The starting design was an 80-residue, three-helix minibinder, set against a bacterial cyclic nucleotide-binding domain-containing protein.

Target: MNNEQLKNYKIFEDLTNENIDLFRDVLEQVEVKKKEYFITEGVEGDSIYLLLKGNVEVNQVLTLAVNKGEIDKREKALIKLSSDDYPQFGEMSMFSEGDRRTANVQAKSNCTLAKMHKEDLFKICDNNPDVGYKIMRNLGRIISGNLVKANQNVLKLTTAFSLILER

Starting binder: NNGGDDGSDAETRKLVLRILRELLADLDQVRRSDLSAEEKYSVIAEALRMVSNHMADYMTIDELIEFFRAARALADAANQ

Here is the predicted structure of the unmutated complex.
């Protein structure tokens, strides 16, 4: 991975090459084989992942029992993402104690990830406050955007539920 | 939206609507099954979490109503 690639990820927005160099030693390159999961629903998260190469699917499993007691687990493919879109995962783990993943992320091709543990991120930010400000501003924008969508979804859900209760 | 562009949103909505149809069929299958009340409620909880966390951004109010009607029918069957 090089700095030109890394600059495209939202967490590194507005960082210089010198800023990004601070993180290179804590960005562990991880290979994930097709069909393997690297984020599992319900598991506590402690890292951010950047998809450097490949394709992934965000999914959830709906567990059904079918006739005669058979168990059927049906995966629902919620989102498909490519490294060409520079996706990142797990930002919430940076700020939440005991944050548990809400969906699975599964490799749909052989993938290369960059993994960064939250303790390493905060150590670099603490030691480099000007860079730390930029990183925290970037994460704030990402999380704020997610919160706005979550609030809109709550409104949609409560509106739909209210309409069902009326007649 | 989740910060994606307009073209990505349209493709995501198509995917979400396909998943909604599958989910409605799954809920109906569970409703007709001989699963216990606890098992039926567990399926409702899983489906609700899936819709609320990942699908509702791309659904209309009418589509959410359709989902809640299916969930209610399953809950009614669980109480039989």
């Amino acid at each position: 991975m090089n700095n030109e690639q890394l600059k495209n990820y939202k967490i590194f927005e507005d960082l210089t090459n010198e800023n990004i160099d601070l993180f290179r030693d804590v960005l562990e390159q991880v290979e994930v084989k097709k069909k393997e999961y690297f984020i599992t629903e319900g598991v506590e998260g402690d890292s951010i992942y950047l998809l450097l190469k490949g394709n992934v699917e965000v999914n959830q499993v709906l567990t059904l029992a079918v006739n005669k007691g058979e168990i059927d687990k049906r995966e629902k493919a919620l989102i498909k993402l490519s490294s060409d879109d520079y996706p990142q995962f797990g930002e919430m783990s940076m700020f939440s104690e005991g944050d548990r993943r809400t969906a699975n992320v599964q490799a749909k091709s052989n993938c290369t990830l960059a993994k960064m543990h939250k303790e390493d991120l905060f150590k670099i930010c603490d030691n480099n406050p000007d860079v730390g400000y930029k990183i925290m501003r970037n994460l704030g924008r990402i999380i704020s955007g997610n919160l706005v969508k979550a609030n809109q979804n709550v409104l949609k859900l409560t509106t739909a539920f209210s309409l069902i209760l009326e007649r | 939206n989740n910060g994606g562009d307009d073209g990505s949103d349209a493709e995501t909505r198509k995917l979400v609507l396909r998943i909604l149809r599958e989910l409605l069929a799954d809920l109906d299958q569970v409703r007709r099954s001989d699963l216990s009340a606890e098992e039926k409620y567990s399926v409702i909880a899983e489906a609700l979490r899936m819709v609320s966390n990942h699908m509702a951004d791309y659904m209309t109010i009418d589509e959410l109503i359709e989902f809640f009607r299916a969930a209610r029918a399953l809950a009614d069957a669980a109480n039989q």

The binder's first two helices lay across the target's strands, around Q60 to A65 and R74 to L78. The end of helix 2 and the hydrophobic face of helix 3 met a helical stretch of the target, from K149 to I164. Every structure here, and every gain, loss or tie, is a computational estimate rather than a measurement.

## Round 1: positions 50 and 57

Helix 2 received M to I at position 50 and D to P at position 57. M50 had rested on target Q60, L62 and K76, while D57 hydrogen-bonded to target N153 and K156. The variant ranked lower than the start, with no reliable placement on the target. Proline and the β-branched isoleucine can both strain a helix, so either may have contributed.

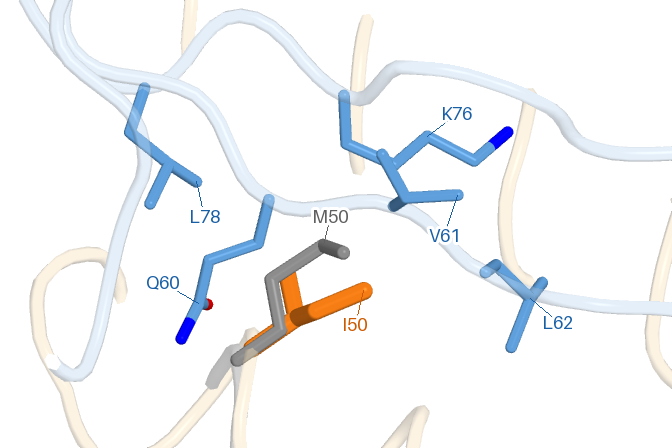
M to I at position 50 near target Q60, L62 and K76, with the old side chain gray, the new one orange and target residues blue. Throughout, dashed lines are the polar contacts of just the one model drawn; the text goes by what most predictions agree on, which may be fewer bonds.

## Round 2: positions 26 and 46

The edits were D to E at position 26 and E to Q at position 46. On helix 1, D26 had formed salt bridges with target R74 and K76; on helix 2, E46 hydrogen-bonded to the backbone of target T63. A weaker binder was predicted, and its pose was uncertain. Glutamate's extra length may have misplaced the charge at 26, though neither edit was tested alone.

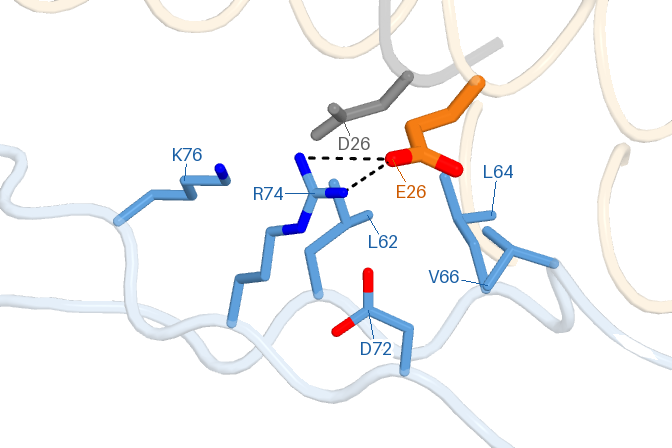
D to E at position 26, beside target R74 and K76.

## Round 3: positions 26 and 46 again

The same salt bridges and hydrogen bond were at stake with D to R at position 26 and E to P at position 46. This pair ranked lower and gave no trustworthy pose. Arginine plausibly repelled the target's basic patch, and proline may have distorted helix 2.

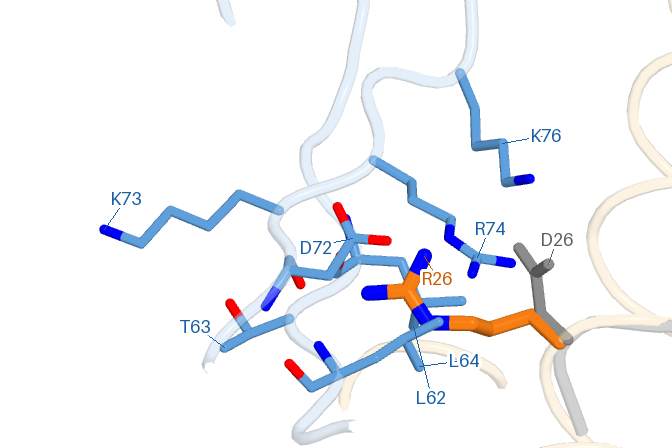
D to R at position 26, laid onto the earlier pose near target R74 and K76.

## Round 4: positions 57 and 61

D to A at position 57 came with I to M at position 61. D57 had contacted target K149, N153 and K156, and I61, on helix 3, lay against target K156 and T159. The ranking hardly moved, so the start remained the current lead. Alanine lost the hydrogen bonds while methionine also reached target A160 and L163, perhaps an even trade.

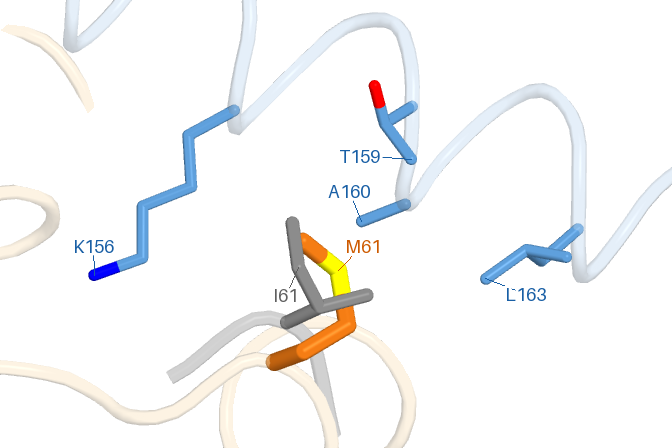
I to M at position 61, among target K156, T159, A160 and L163.

## Round 5: positions 26 and 54

Next were D to L at position 26, the partner of target R74 and K76, and H to R at position 54, where helix 2 touched target Q60 and L78. The edits were predicted to destabilize the complex. No dependable pose emerged, but leucine cannot form salt bridges, which offered one likely cause.

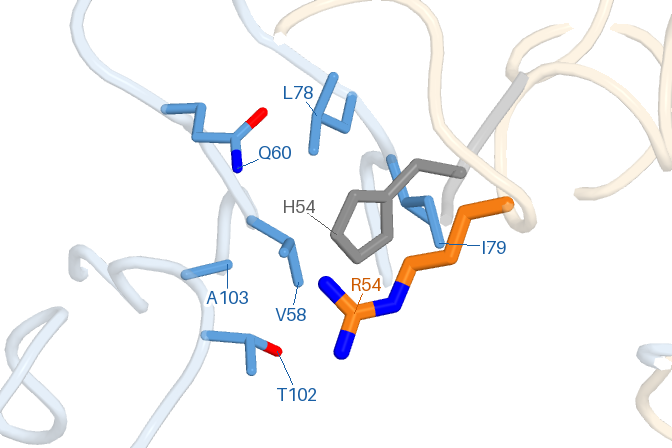
H to R at position 54, near target Q60 and L78.

## Round 6: positions 54 and 59

This round paired H to F at position 54 with M to Q at position 59. H54 had leaned on target Q60 and L78, and the loop backbone at M59 hydrogen-bonded to target K156. The variant ranked far lower. Without a credible pose, contacts could not explain the drop.

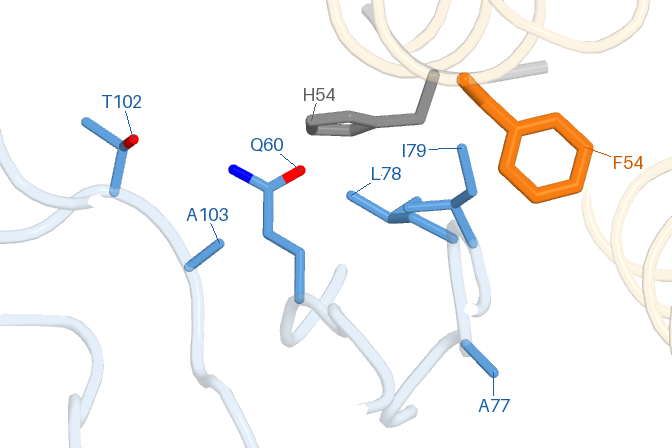
H to F at position 54, with target Q60, L78 and T102.

## Round 7: positions 12 and 65

T to N at position 12 accompanied I to V at position 65. T12, on helix 1, had no consistent partner, while I65, on helix 3, nestled against target A160, L163 and I164. The modelled interface improved, and this became the current lead. Valine kept the same partners with less bulk, and N12 grazed target I79 and K80. These small shifts did not reveal which edit helped.

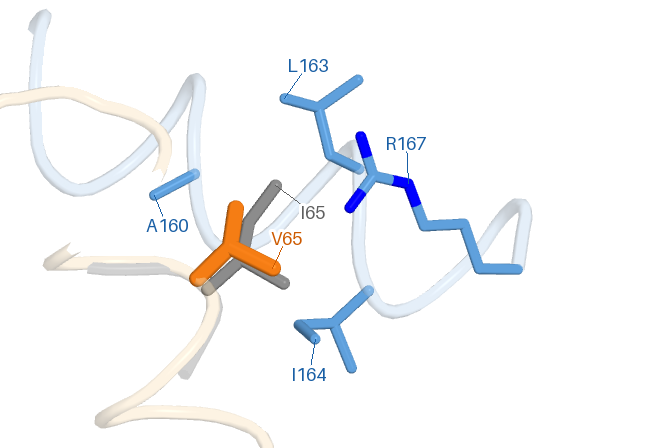
I to V at position 65, against target A160, L163 and I164.

## Round 8: positions 29 and 46

The edits were Q to E at position 29, on helix 1, and E to Q at position 46. The old residues had hydrogen-bonded to target R74 and the target T63 backbone, respectively. The variant ranked higher, and both edits were kept.

E29 now formed a salt bridge with target R74, while Q46 held the backbone bond and also touched target L62. An acid probably suited the arginine, whereas a backbone partner needs no charge. The reappearance of Q46 here also made E26 the likelier problem in round 2.

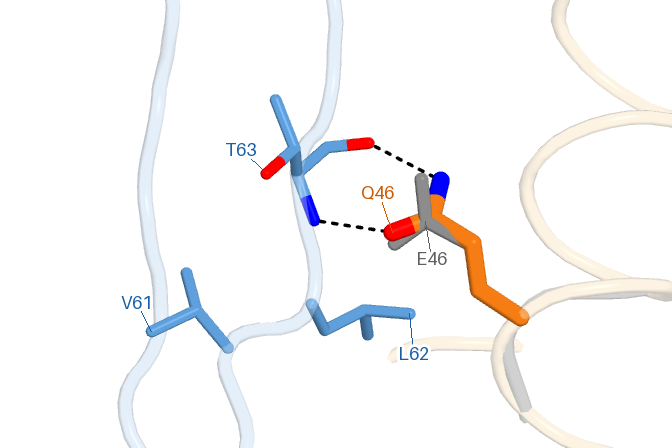
E to Q at position 46, alongside target V61, L62 and T63.

## Round 9: positions 26 and 69

D to Y at position 26 was combined with R to E at position 69. D26 had bridged target R74 and K76; R69, on helix 3, touched target I164 near R167. The modelled interface deteriorated. Tyrosine settled on target L64, and the salt bridges from binder positions 26 and 29 disappeared. That loss probably outweighed E69's new bridge to target R167.

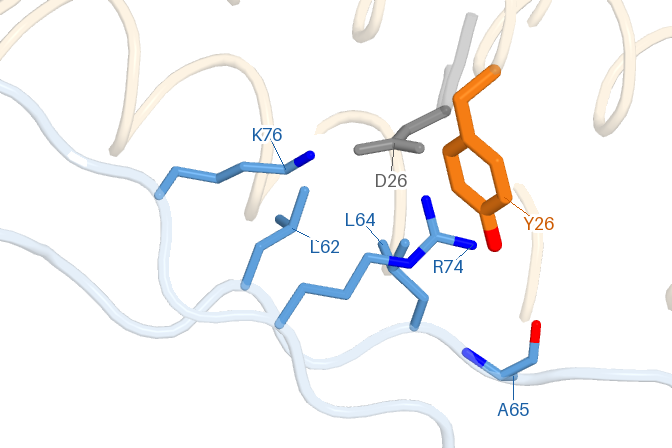
D to Y at position 26, near target L64, R74 and K76.

## Round 10: positions 12 and 23

Helix 1 took N to R at position 12 and L to K at position 23. N12 had brushed target I79 and K80, and L23 lightly touched target L62 and K76. The result was expected to be a much weaker binder, and its placement was unresolved. New positive charges beside the target's lysines may have been repelled.

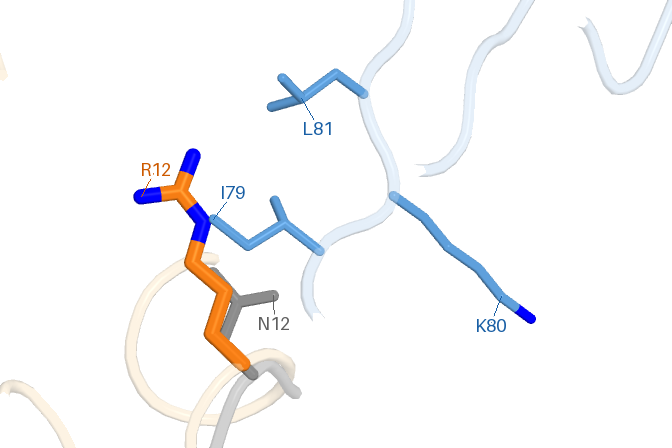
N to R at position 12, by target I79, K80 and L81.

## Round 11: positions 15 and 62

Here L to R at position 15 joined D to E at position 62. L15, on helix 1, had covered target A77, L78 and I79; D62, on helix 3, had no lasting contact. The ranking was about level, and neither edit was kept. R15 met target A77, L78 and K80, its long aliphatic stem perhaps standing in for leucine, while E62 stayed unengaged.

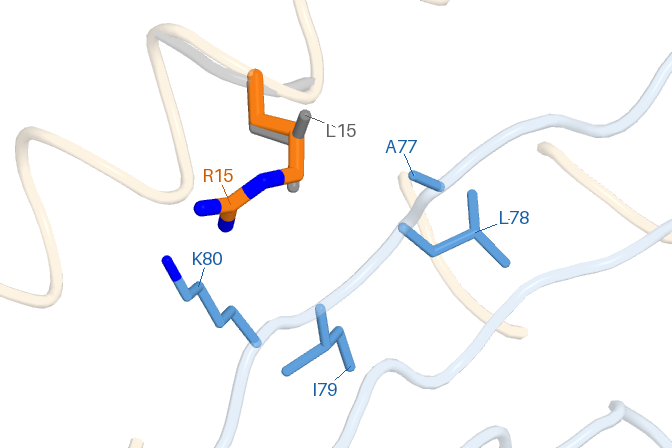
L to R at position 15, over target A77 to K80.

## Round 12: positions 16 and 19

Helix 1 received V to T at position 16 and I to T at position 19. V16 had just reached target L78, and I19 lay on target K76 and A77. This variant ranked far higher and became the current lead.

T19 hydrogen-bonded to the backbone of target A77, while T16 remained marginal. Binder N12, L15 and L23 gained packing on target I79, K80 and K76, respectively. A small hydroxyl-bearing side chain probably satisfied the strand's exposed backbone and let the helix settle, although the two edits were never separated.

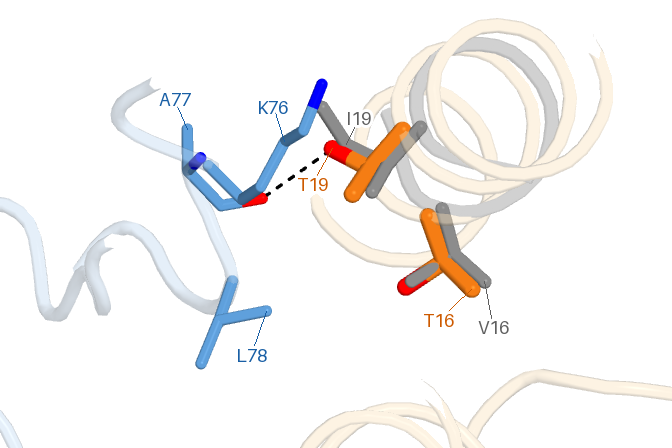
I to T at position 19 and V to T at position 16, facing target K76, A77 and L78.

## Round 13: positions 68 and 69

On helix 3 came F to M at position 68 and R to Q at position 69. F68 had sat among target L157, A160, F161 and I164, with R69 skimming the last. Predicted stability was essentially unchanged, so the current lead stayed. M68 kept all those partners but A160, and Q69 leaned on target I164. The patch apparently accepted a flexible hydrophobic side chain in place of a ring.

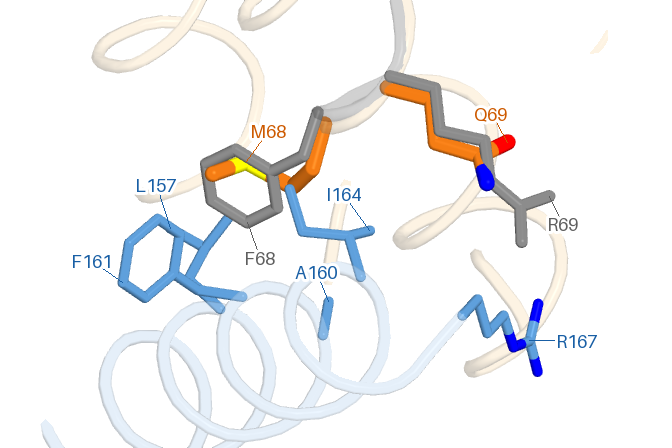
F to M at position 68 and R to Q at position 69, with target L157, F161 and I164.

## Round 14: positions 10 and 11

A to D at position 10 and E to D at position 11 altered the start of helix 1. Of the two, only E11 had reached the target, faintly, at K80. The variant ranked about the same and was set aside. Neither aspartate held a contact, which likely explained the tie.

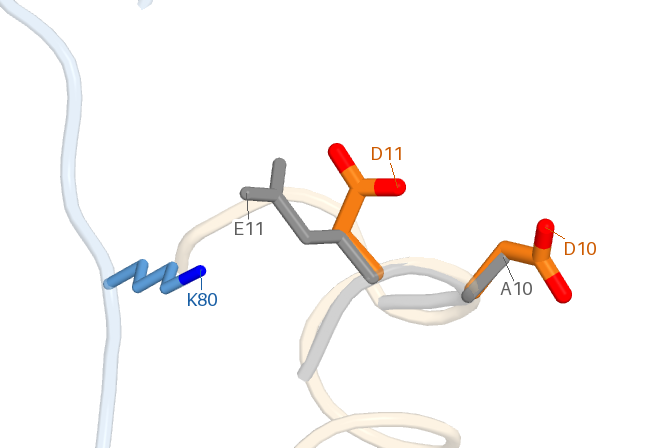
A to D at position 10 and E to D at position 11, with target K80.

## Round 15: positions 5 and 72

The edits were D to N at position 5 and R to N at position 72. D5, in the opening loop, had sat against the like-charged target D85; R72, on helix 3, touched target I164 and hydrogen-bonded to its backbone. Expected binding barely changed, and the current lead held. N5 left the target and N72 lost the bond, so relief of repulsion may have offset a lost contact.

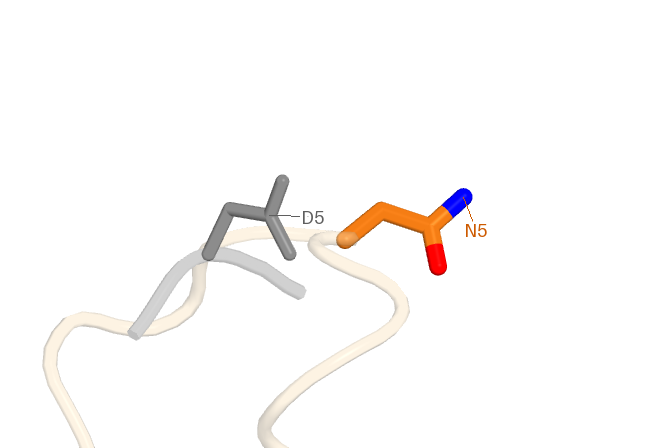
D to N at position 5, with the old binder laid onto the new pose and no target residue near enough to draw.

## Round 16: positions 1 and 61

N to H at position 1 went with I to L at position 61. The terminal N1 had grazed target K149, and I61 contacted target K156, T159 and A160. The modelled interface was comparable, and the edits were dropped. H1 had no regular partner, while leucine swapped target K156 for L163, seemingly equivalent packing.

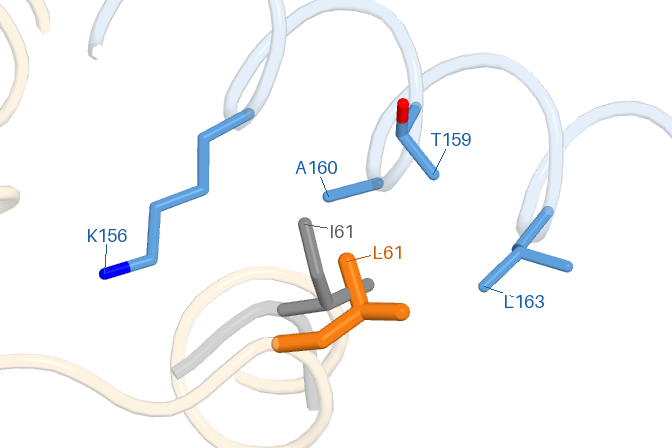
I to L at position 61, beside target K156, T159, A160 and L163.

## Round 17: positions 2 and 56

N to T at position 2 was paired with A to S at position 56. N2 had brushed target K149; A56, late in helix 2, touched target N153 and bonded through its backbone to target K156. The variant roughly tied with the current lead and was not adopted. T2 made no lasting contact, and serine added a hydrogen bond to target N153, perhaps merely replacing one to water.

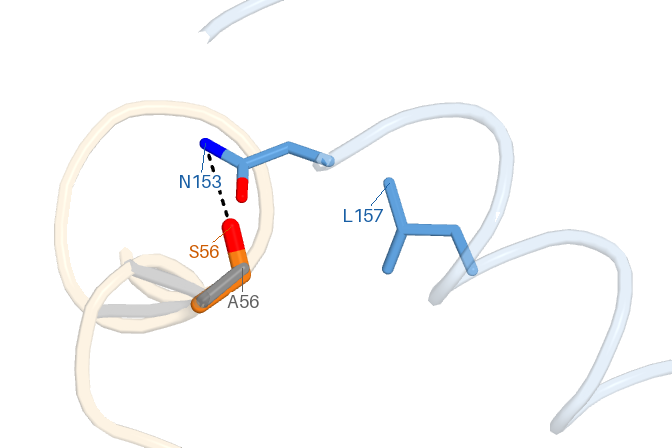
A to S at position 56, near target N153 and L157.

## What the predictions favor

The best design came from round 12 and ranked far above the start, carrying N12, T16, T19, E29, Q46 and V65.

Final binder: NNGGDDGSDAENRKLTLRTLRELLADLDEVRRSDLSAEEKYSVIAQALRMVSNHMADYMTIDELVEFFRAARALADAANQ

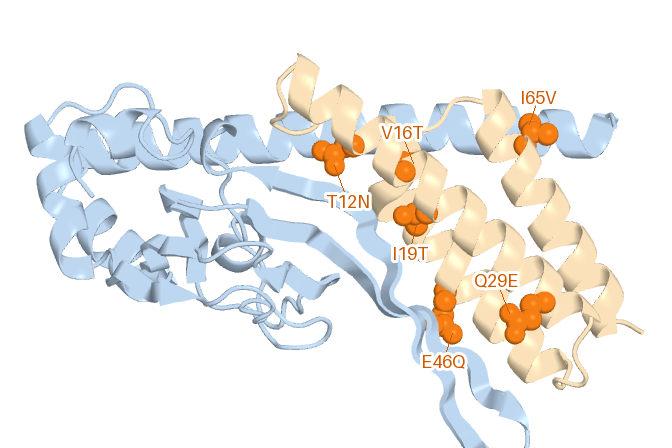
The final complex, with the target pale blue, the binder pale orange and side chains that differ from the start as orange spheres.

Because edits came in pairs, preferences at single positions are inferences. Along the target's strands, the predictions favor neutral polar side chains that bond to backbone: binder N12 to target K80, T19 to target A77, and Q46 to target T63. Binder L15, M50 and H54 supply the surrounding packing. The target's basic patch at R74 and K76 appears to want acids, with aspartate at binder position 26 and glutamate at 29.

Against the target's helix, the predictions favor hydrophobic side chains at binder positions 61, 64, 65 and 68, with some freedom of shape at 61 and 68. They argue against replacing D26, adding positive charge at 12 and 23 together, or putting proline in helix 2. Both variants that replaced H54 also ranked lower, making histidine the safer choice there.